The starting design was an 80-residue minibinder modelled against the intracellular proteinase inhibitor BsuPI domain-containing protein. All structures and binding outcomes here are computed predictions, and none was measured in an experiment.

Target sequence: MRRRGRGSRWLTAFGVLLAISTFAACQESVSGLDHRIDGITYRVTSFAIADSFPVQLRISVEIENESTTSQSVTFPDGCVVLVRAYDGGTKPVWDMGLTVGCTQALVQVFLAPRESAEFHTGLVSAATILGDSLPNGEYRITAYLRPGQMVELDAGMANLAVP

Starting binder: MKKKKSYFPYPMKYKFPLEDQDEVIKRYRKLIRKFMEENPDGAFMFEVVDDEKNGKFEVKVYGSEKLLRRFRRYLRRSRR

Predicted starting complex, target first:
Amino acid sequence: MRRRGRGSRWLTAFGVLLAISTFAACQESVSGLDHRIDGITYRVTSFAIADSFPVQLRISVEIENESTTSQSVTFPDGCVVLVRAYDGGTKPVWDMGLTVGCTQALVQVFLAPRESAEFHTGLVSAATILGDSLPNGEYRITAYLRPGQMVELDAGMANLAVP
Amino acid sequence: MKKKKSYFPYPMKYKFPLEDQDEVIKRYRKLIRKFMEENPDGAFMFEVVDDEKNGKFEVKVYGSEKLLRRFRRYLRRSRR
Repeated sequence: MRRRGRGSRWLTAFGVLLAISTFAACQESVSGLDHRIDGITYRVTSFAIADSFPVQLRISVEIENESTTSQSVTFPDGCVVLVRAYDGGTKPVWDMGLTVGCTQALVQVFLAPRESAEFHTGLVSAATILGDSLPNGEYRITAYLRPGQMVELDAGMANLAVP
Repeated sequence: MKKKKSYFPYPMKYKFPLEDQDEVIKRYRKLIRKFMEENPDGAFMFEVVDDEKNGKFEVKVYGSEKLLRRFRRYLRRSRR
């Protein structure tokens, strides 16, 4: 009995249980305000699917300093933004960070108050994602960054196909 | 407050002996941070790339042309 003021809220309680099924809307909030750490916000700003054969993806991520003081973030190598693919499970079936050679570099981004910077993945081919073992089909695509911790952002669904 | 986006088209590049790396990195981070406290506008990307084969490393400082020109001037003054 954590909150006595919830006596008239059994409708709310049933709504909460049913809310899990009704709140695919929680997916909508992810697209609007992505991830915030210490006054820095990370968000997907574009998910481009190039009309080529095979399909190529590019994800852009914005890093914004929402604070009133200058801030910085540090990345472990030259790959500021990376990609994962999911087939409906909780583990990625493909991870760019395990297959791409990143420049061995210390990277630090400094942002004045209210300043932002945009980074992108480059072009990522469906053929690279599917490789030899993944079937053609629809995948959930995420972008991730490593500013001292993992930050993963939903980008969208992509229909990946190779001959 | 206005929301601004920054691009990083071309870096300033500086090469140093590898044995100086920790000291140089500390110095550049401090200079950039101090510069931005005095000039709270824009963004920098600071990149350090090793060249162990030649016993050196390279510091790259990315920013807008205007910001880098002001920072370059600031660096010259800090060497006095």

The binder's second strand lay alongside a target strand, with backbone hydrogen bonds joining binder G42, F44, F46 and V48 to target A112, F110, Q108 and L106, respectively. From the binder's first helix, I32, R33 and M36 gathered around the ring of target F110, while R29 hydrogen-bonded to target Q108. The binder's N-terminal loop ran past target residues E115 to F119 and placed lysines near target E62, E64 and E118.

The first variant carried F46→W in the binder's second strand, where the phenylalanine rested against target Q108 and F110. The replacement was predicted to impair binding severely. Tryptophan kept the backbone bond to target Q108, made a further hydrogen bond to it and reached L106, but no longer lay against F110. Binder R29 also lost its bond to target Q108, suggesting that the larger ring disturbed its neighbours.

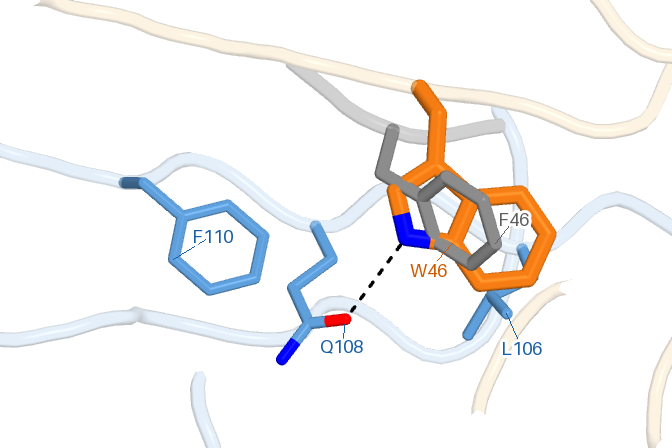
Binder F46→W beside target L106, Q108 and F110, with the old side chain in gray, the new one in orange and target residues in blue. Dashes in these pictures mark polar contacts in a single prediction; the text goes by what most predictions agree on, which may be fewer bonds.

In the helix, R29→E reversed the charge of the binder residue that hydrogen-bonded to target Q108. This variant ranked about level with the starting design and was not kept. Glutamate only grazed target Q108 and F110, while binder R33 gained a hydrogen bond to target S72, which may have offset the loss.

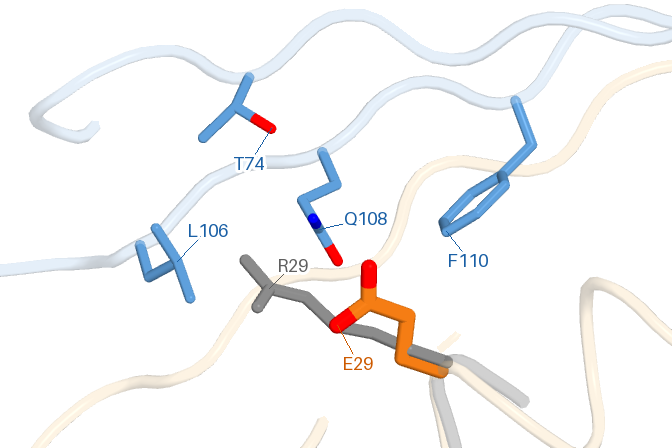
Binder R29→E with target T74, L106, Q108 and F110.

A43→Y put a large aromatic side chain where a binder alanine sat against target L111. It ranked far worse, and the binder could not be placed on the target with any certainty. There were thus no reliable new contacts to examine, though a plausible inference is that tyrosine did not fit so close to the paired strands.

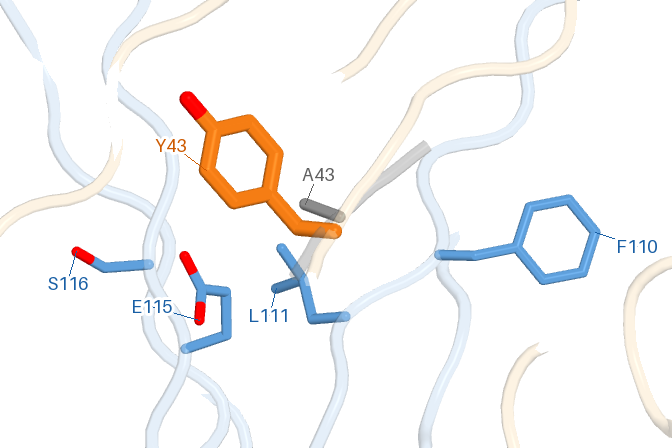
Binder A43→Y, overlaid on the earlier pose, near target F110, L111, E115 and S116.

Farther along the strand, E47→S shortened a binder side chain that lay across target A105 and V107. The change was predicted to destabilize the complex greatly. Serine made only glancing contact with target A105, L106 and V107. The glutamate's methylene groups had probably covered this nonpolar patch in a way that serine could not.

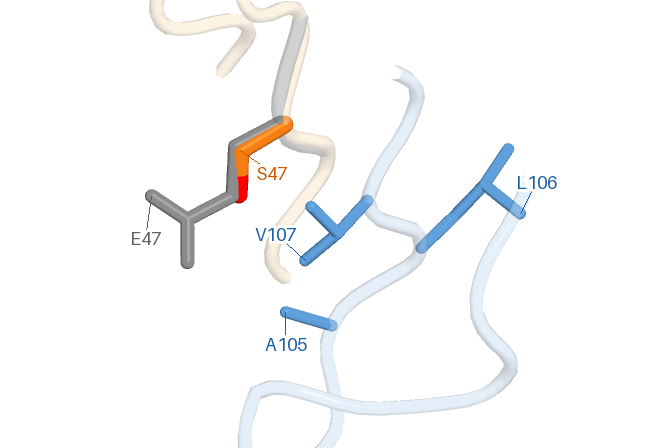
Binder E47→S by target A105, L106 and V107, with the old binder overlaid on the new pose.

The replacement S6→L fell in the binder's N-terminal loop, where serine hydrogen-bonded to target E115 and paired with the backbone of target S116. Predicted binding was sharply diminished. Leucine made neither bond and merely brushed target E118, so its bulk may have kept the loop from lying close to the target.

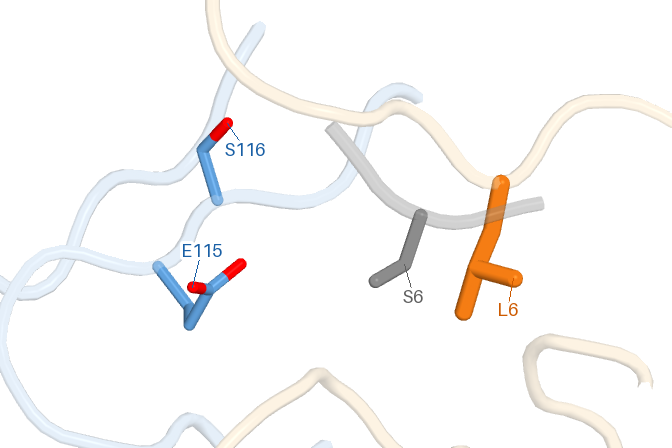
Binder S6→L next to target E115 and S116.

At the same position, S6→A removed the hydroxyl from the serine that bonded to target E115 and S116. This was predicted to improve binding, and the variant became the working design. Alanine gave up the bond to target E115, but kept the backbone pairing with S116 and settled against A117. Together with the leucine result, this suggests that small size mattered more here than a polar group.

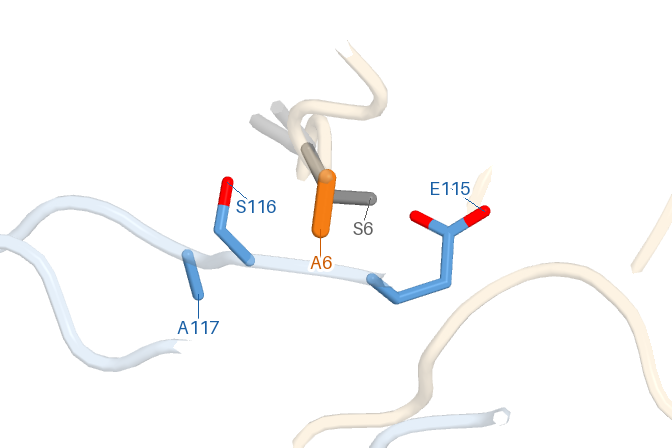
Binder S6→A with target E115, S116 and A117.

On that background, F46→L exchanged the binder ring that touched target Q108 and F110 for a smaller, branched side chain. The variant ranked better, so the working design now carried both S6→A and F46→L. Leucine preserved the backbone bond to target Q108 and the contact with F110, and neighbouring binder M45 gained contact with target V109. Given how tryptophan had fared, less bulk at this position probably let the strands fit together more comfortably.

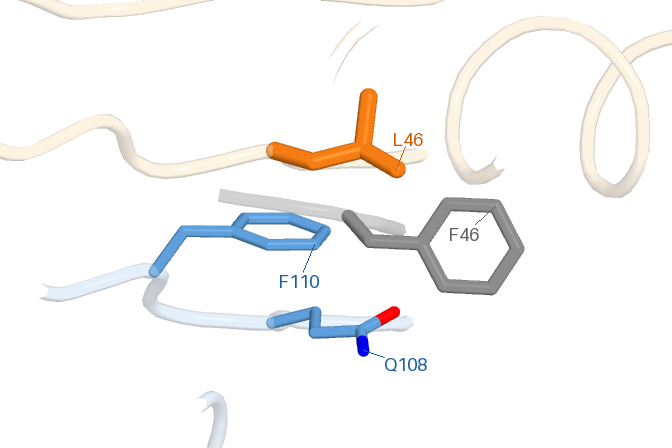
Binder F46→L against target Q108 and F110.

R29→E was then tried in the new working design, whose arginine both touched and hydrogen-bonded to target Q108. Predicted binding was essentially unchanged, and arginine stayed. This time glutamate bonded to target Q108 and also reached F110. Binder R33 again bonded to target S72, while binder M45 lost target V109. The sign of the charge at position 29 seemed to matter little.

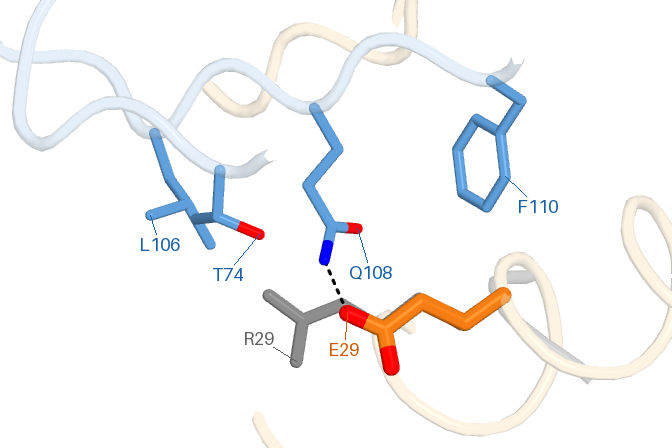
Binder R29→E among target T74, L106, Q108 and F110.

The next variant had K4→R, at a loop lysine with no consistent target contact in the working design. It ranked about the same and was set aside. Arginine formed a salt bridge with target E115 and backbone hydrogen bonds with target S116. The contacts do not explain why these additions brought no gain.

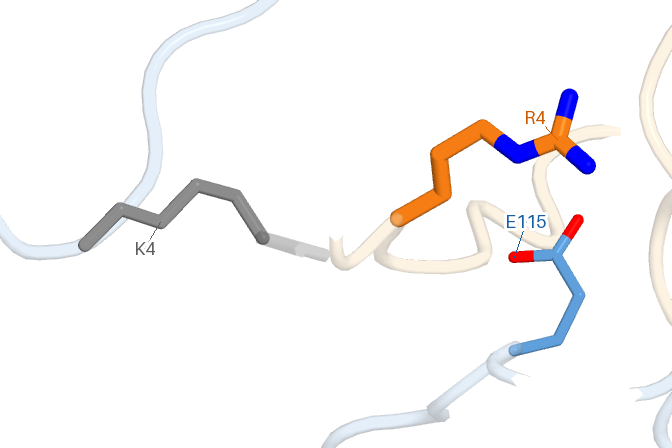
Binder K4→R near target E115, with the old binder overlaid on the new pose.

V48→Q introduced a longer, polar side chain where the binder's backbone paired with target L106. The replacement was predicted to diminish binding. Glutamine kept that pairing and leaned on target L106, and binder E47 gained contact with target A105, but binder I25 lost its hold on target L106. Glutamine may have displaced a more suitable hydrophobic partner for that leucine.

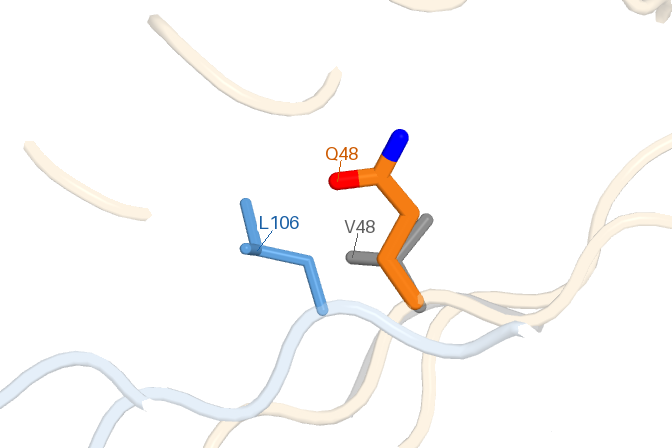
Binder V48→Q beside target L106.

With R29→L, a hydrophobic residue replaced the binder arginine that bonded to target Q108. The variant ranked worse than the working design. Leucine lay against target F110 instead, while binder L46 lost contact with that ring and binder I25 lost target L106. Since glutamate had once given up the bond to target Q108 without penalty, these neighbouring losses are a likelier cause than the missing bond alone.

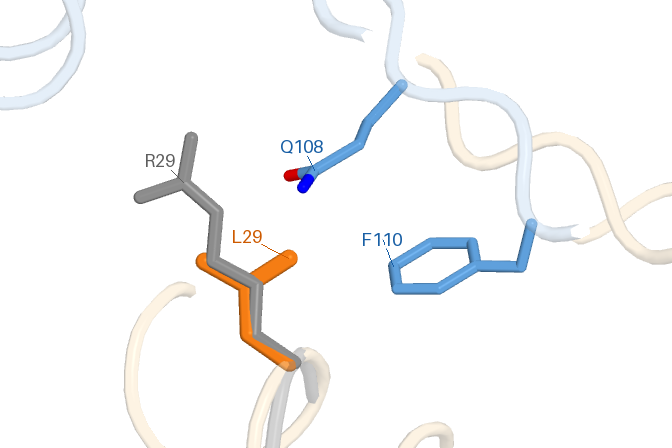
Binder R29→L with target Q108 and F110, the old binder overlaid on the new pose.

E47→I replaced a binder glutamate that by now only skimmed target A105, L106 and V107. The predicted stability of the complex hardly moved, and the replacement was not adopted. Isoleucine rested on target V107, and the binder's loop gained contacts with target R114 and S116 while losing F119. Unlike serine, isoleucine may have been large enough to cover the patch, although the two were tried in different backgrounds.

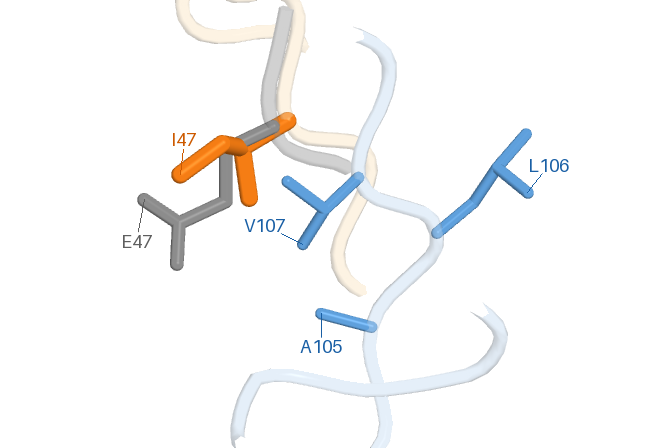
Binder E47→I across from target A105, L106 and V107.

Back in the helix, R33→E reversed the charge of a binder residue flanking target F110. The variant ranked on a par with the working design, which was retained. Glutamate still touched the ring, presumably through its methylene groups, much as an arginine's stem can. Elsewhere, binder K3 gained a salt bridge with target E64, and binder F8 lost target F119.

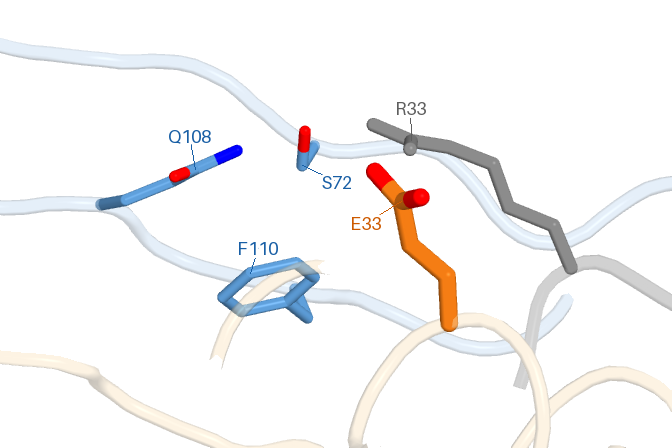
Binder R33→E near target S72, Q108 and F110.

M36→Y placed an aromatic ring where the binder's methionine nestled among target S70, F110, L111 and A112. It was predicted to destabilize the complex substantially. Tyrosine touched the same residues and added a hydrogen bond to the backbone of target A112. The binder's loop gained bonds to target E64 and R114, but binder F8 and I25 lost target F119 and L106, respectively. The rigid ring may have shifted the binder where a flexible methionine could adapt.

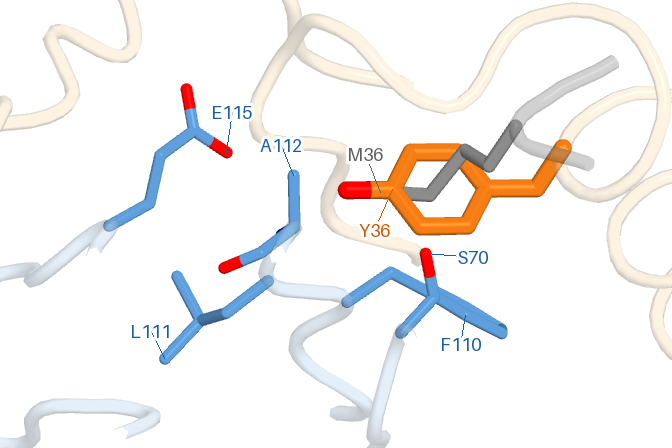
Binder M36→Y amid target S70, F110, L111, A112 and E115.

R29→N put a short, neutral amide in place of the binder arginine that touched and bonded to target Q108. No appreciable change in binding was predicted, and the working design stood. Asparagine kept a hydrogen bond to target Q108, and binder R33 bonded to target S72, though contacts with target V109 and F119 were lost. The position appeared to accept polar residues of quite different length and charge.

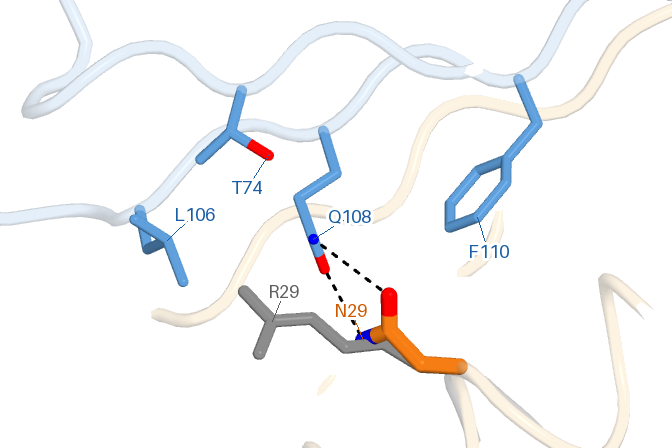
Binder R29→N with target T74, L106, Q108 and F110.

V48→A trimmed the binder valine whose backbone paired with target L106. The ranking was much the same, and valine was kept. Alanine made the same backbone bond, with no contacts gained or lost elsewhere. This position probably contributed mainly through its backbone, tolerating a smaller side chain more readily than the longer, polar glutamine.

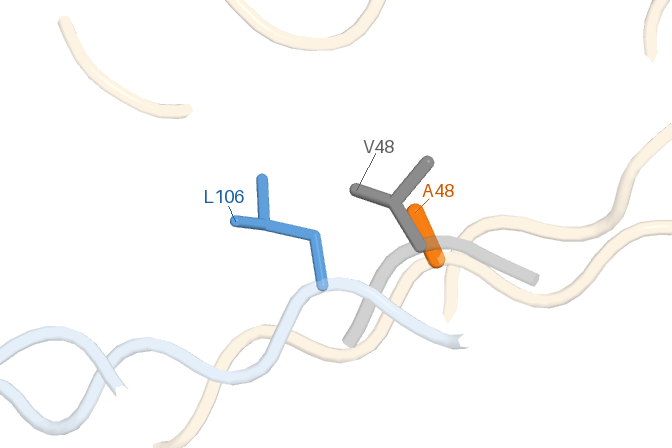
Binder V48→A next to target L106.

In the loop, K3→R replaced a binder lysine that had only faint contact with target S116 in the working design. It was predicted neither to boost nor to diminish binding noticeably, and was not carried forward. Arginine formed salt bridges with target E62 and E64 but also approached the positively charged target R43. Attraction and repulsion may have roughly cancelled.

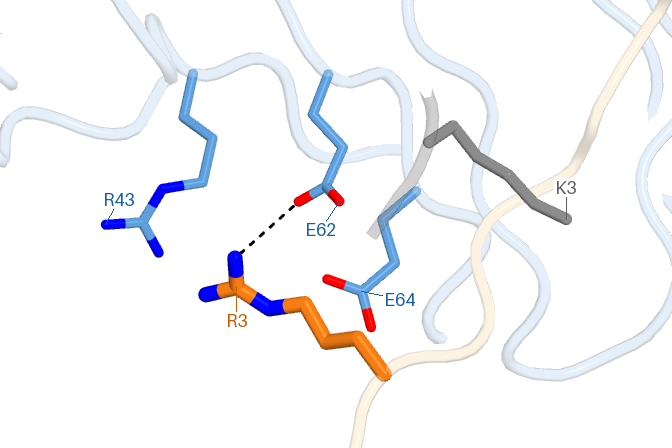
Binder K3→R by target R43, E62 and E64, with the old binder overlaid on the new pose.

R33→A removed most of a binder side chain that lay beside target F110. This variant ranked about even with the working design and did not replace it. Alanine scarcely reached the ring, which suggests that the contact was dispensable while binder I32, M36, F44 and L46 still surrounded target F110.

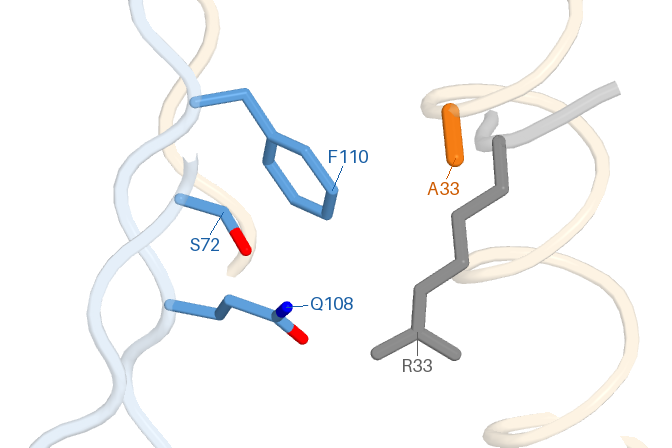
Binder R33→A with target S72, Q108 and F110.

The best design overall carried S6→A and F46→L. It ranked better than the starting design, and its interface was predicted with confidence.

Final binder: MKKKKAYFPYPMKYKFPLEDQDEVIKRYRKLIRKFMEENPDGAFMLEVVDDEKNGKFEVKVYGSEKLLRRFRRYLRRSRR

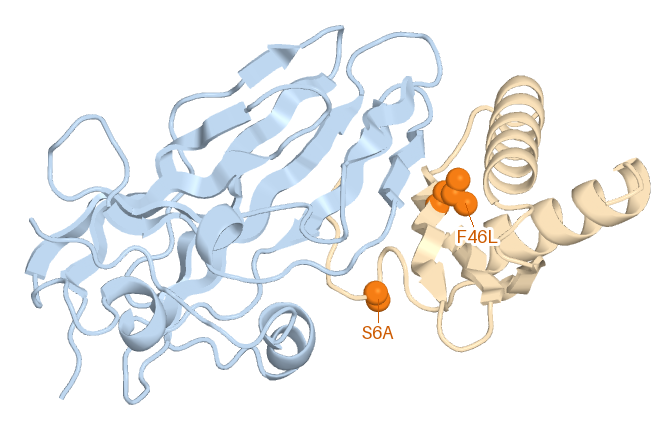
The whole final complex, with the target in pale blue, the binder in pale orange and the side chains from S6→A and F46→L as orange spheres.

The predictions favor a binder that pairs its backbone with target L106, Q108, F110 and A112 and covers the nearby nonpolar surface with side chains of well-matched size. Around target F110, that means retaining binder I32 and F44, with a flexible methionine at position 36 and leucine in preference to an aromatic ring at 46. Binder F8, I25 and M45 extend the hydrophobic contact to target A117, F119, L106, V107 and V109, although they were never varied. Alanine suits binder position 43, against target L111, and also position 6, even though A6 was not among the final design's steady contacts.

At the other binder positions, the predictions favor a polar residue at 29 facing target Q108, glutamate or isoleucine at 47 near target V107, and valine or alanine at 48. Position 33 is permissive, and extra salt bridges from arginine at 3 or 4 offer no predicted benefit. The replacements to avoid most are tyrosine at 36 or 43, tryptophan at 46, leucine at 6 and serine at 47, followed by leucine at 29 and glutamine at 48.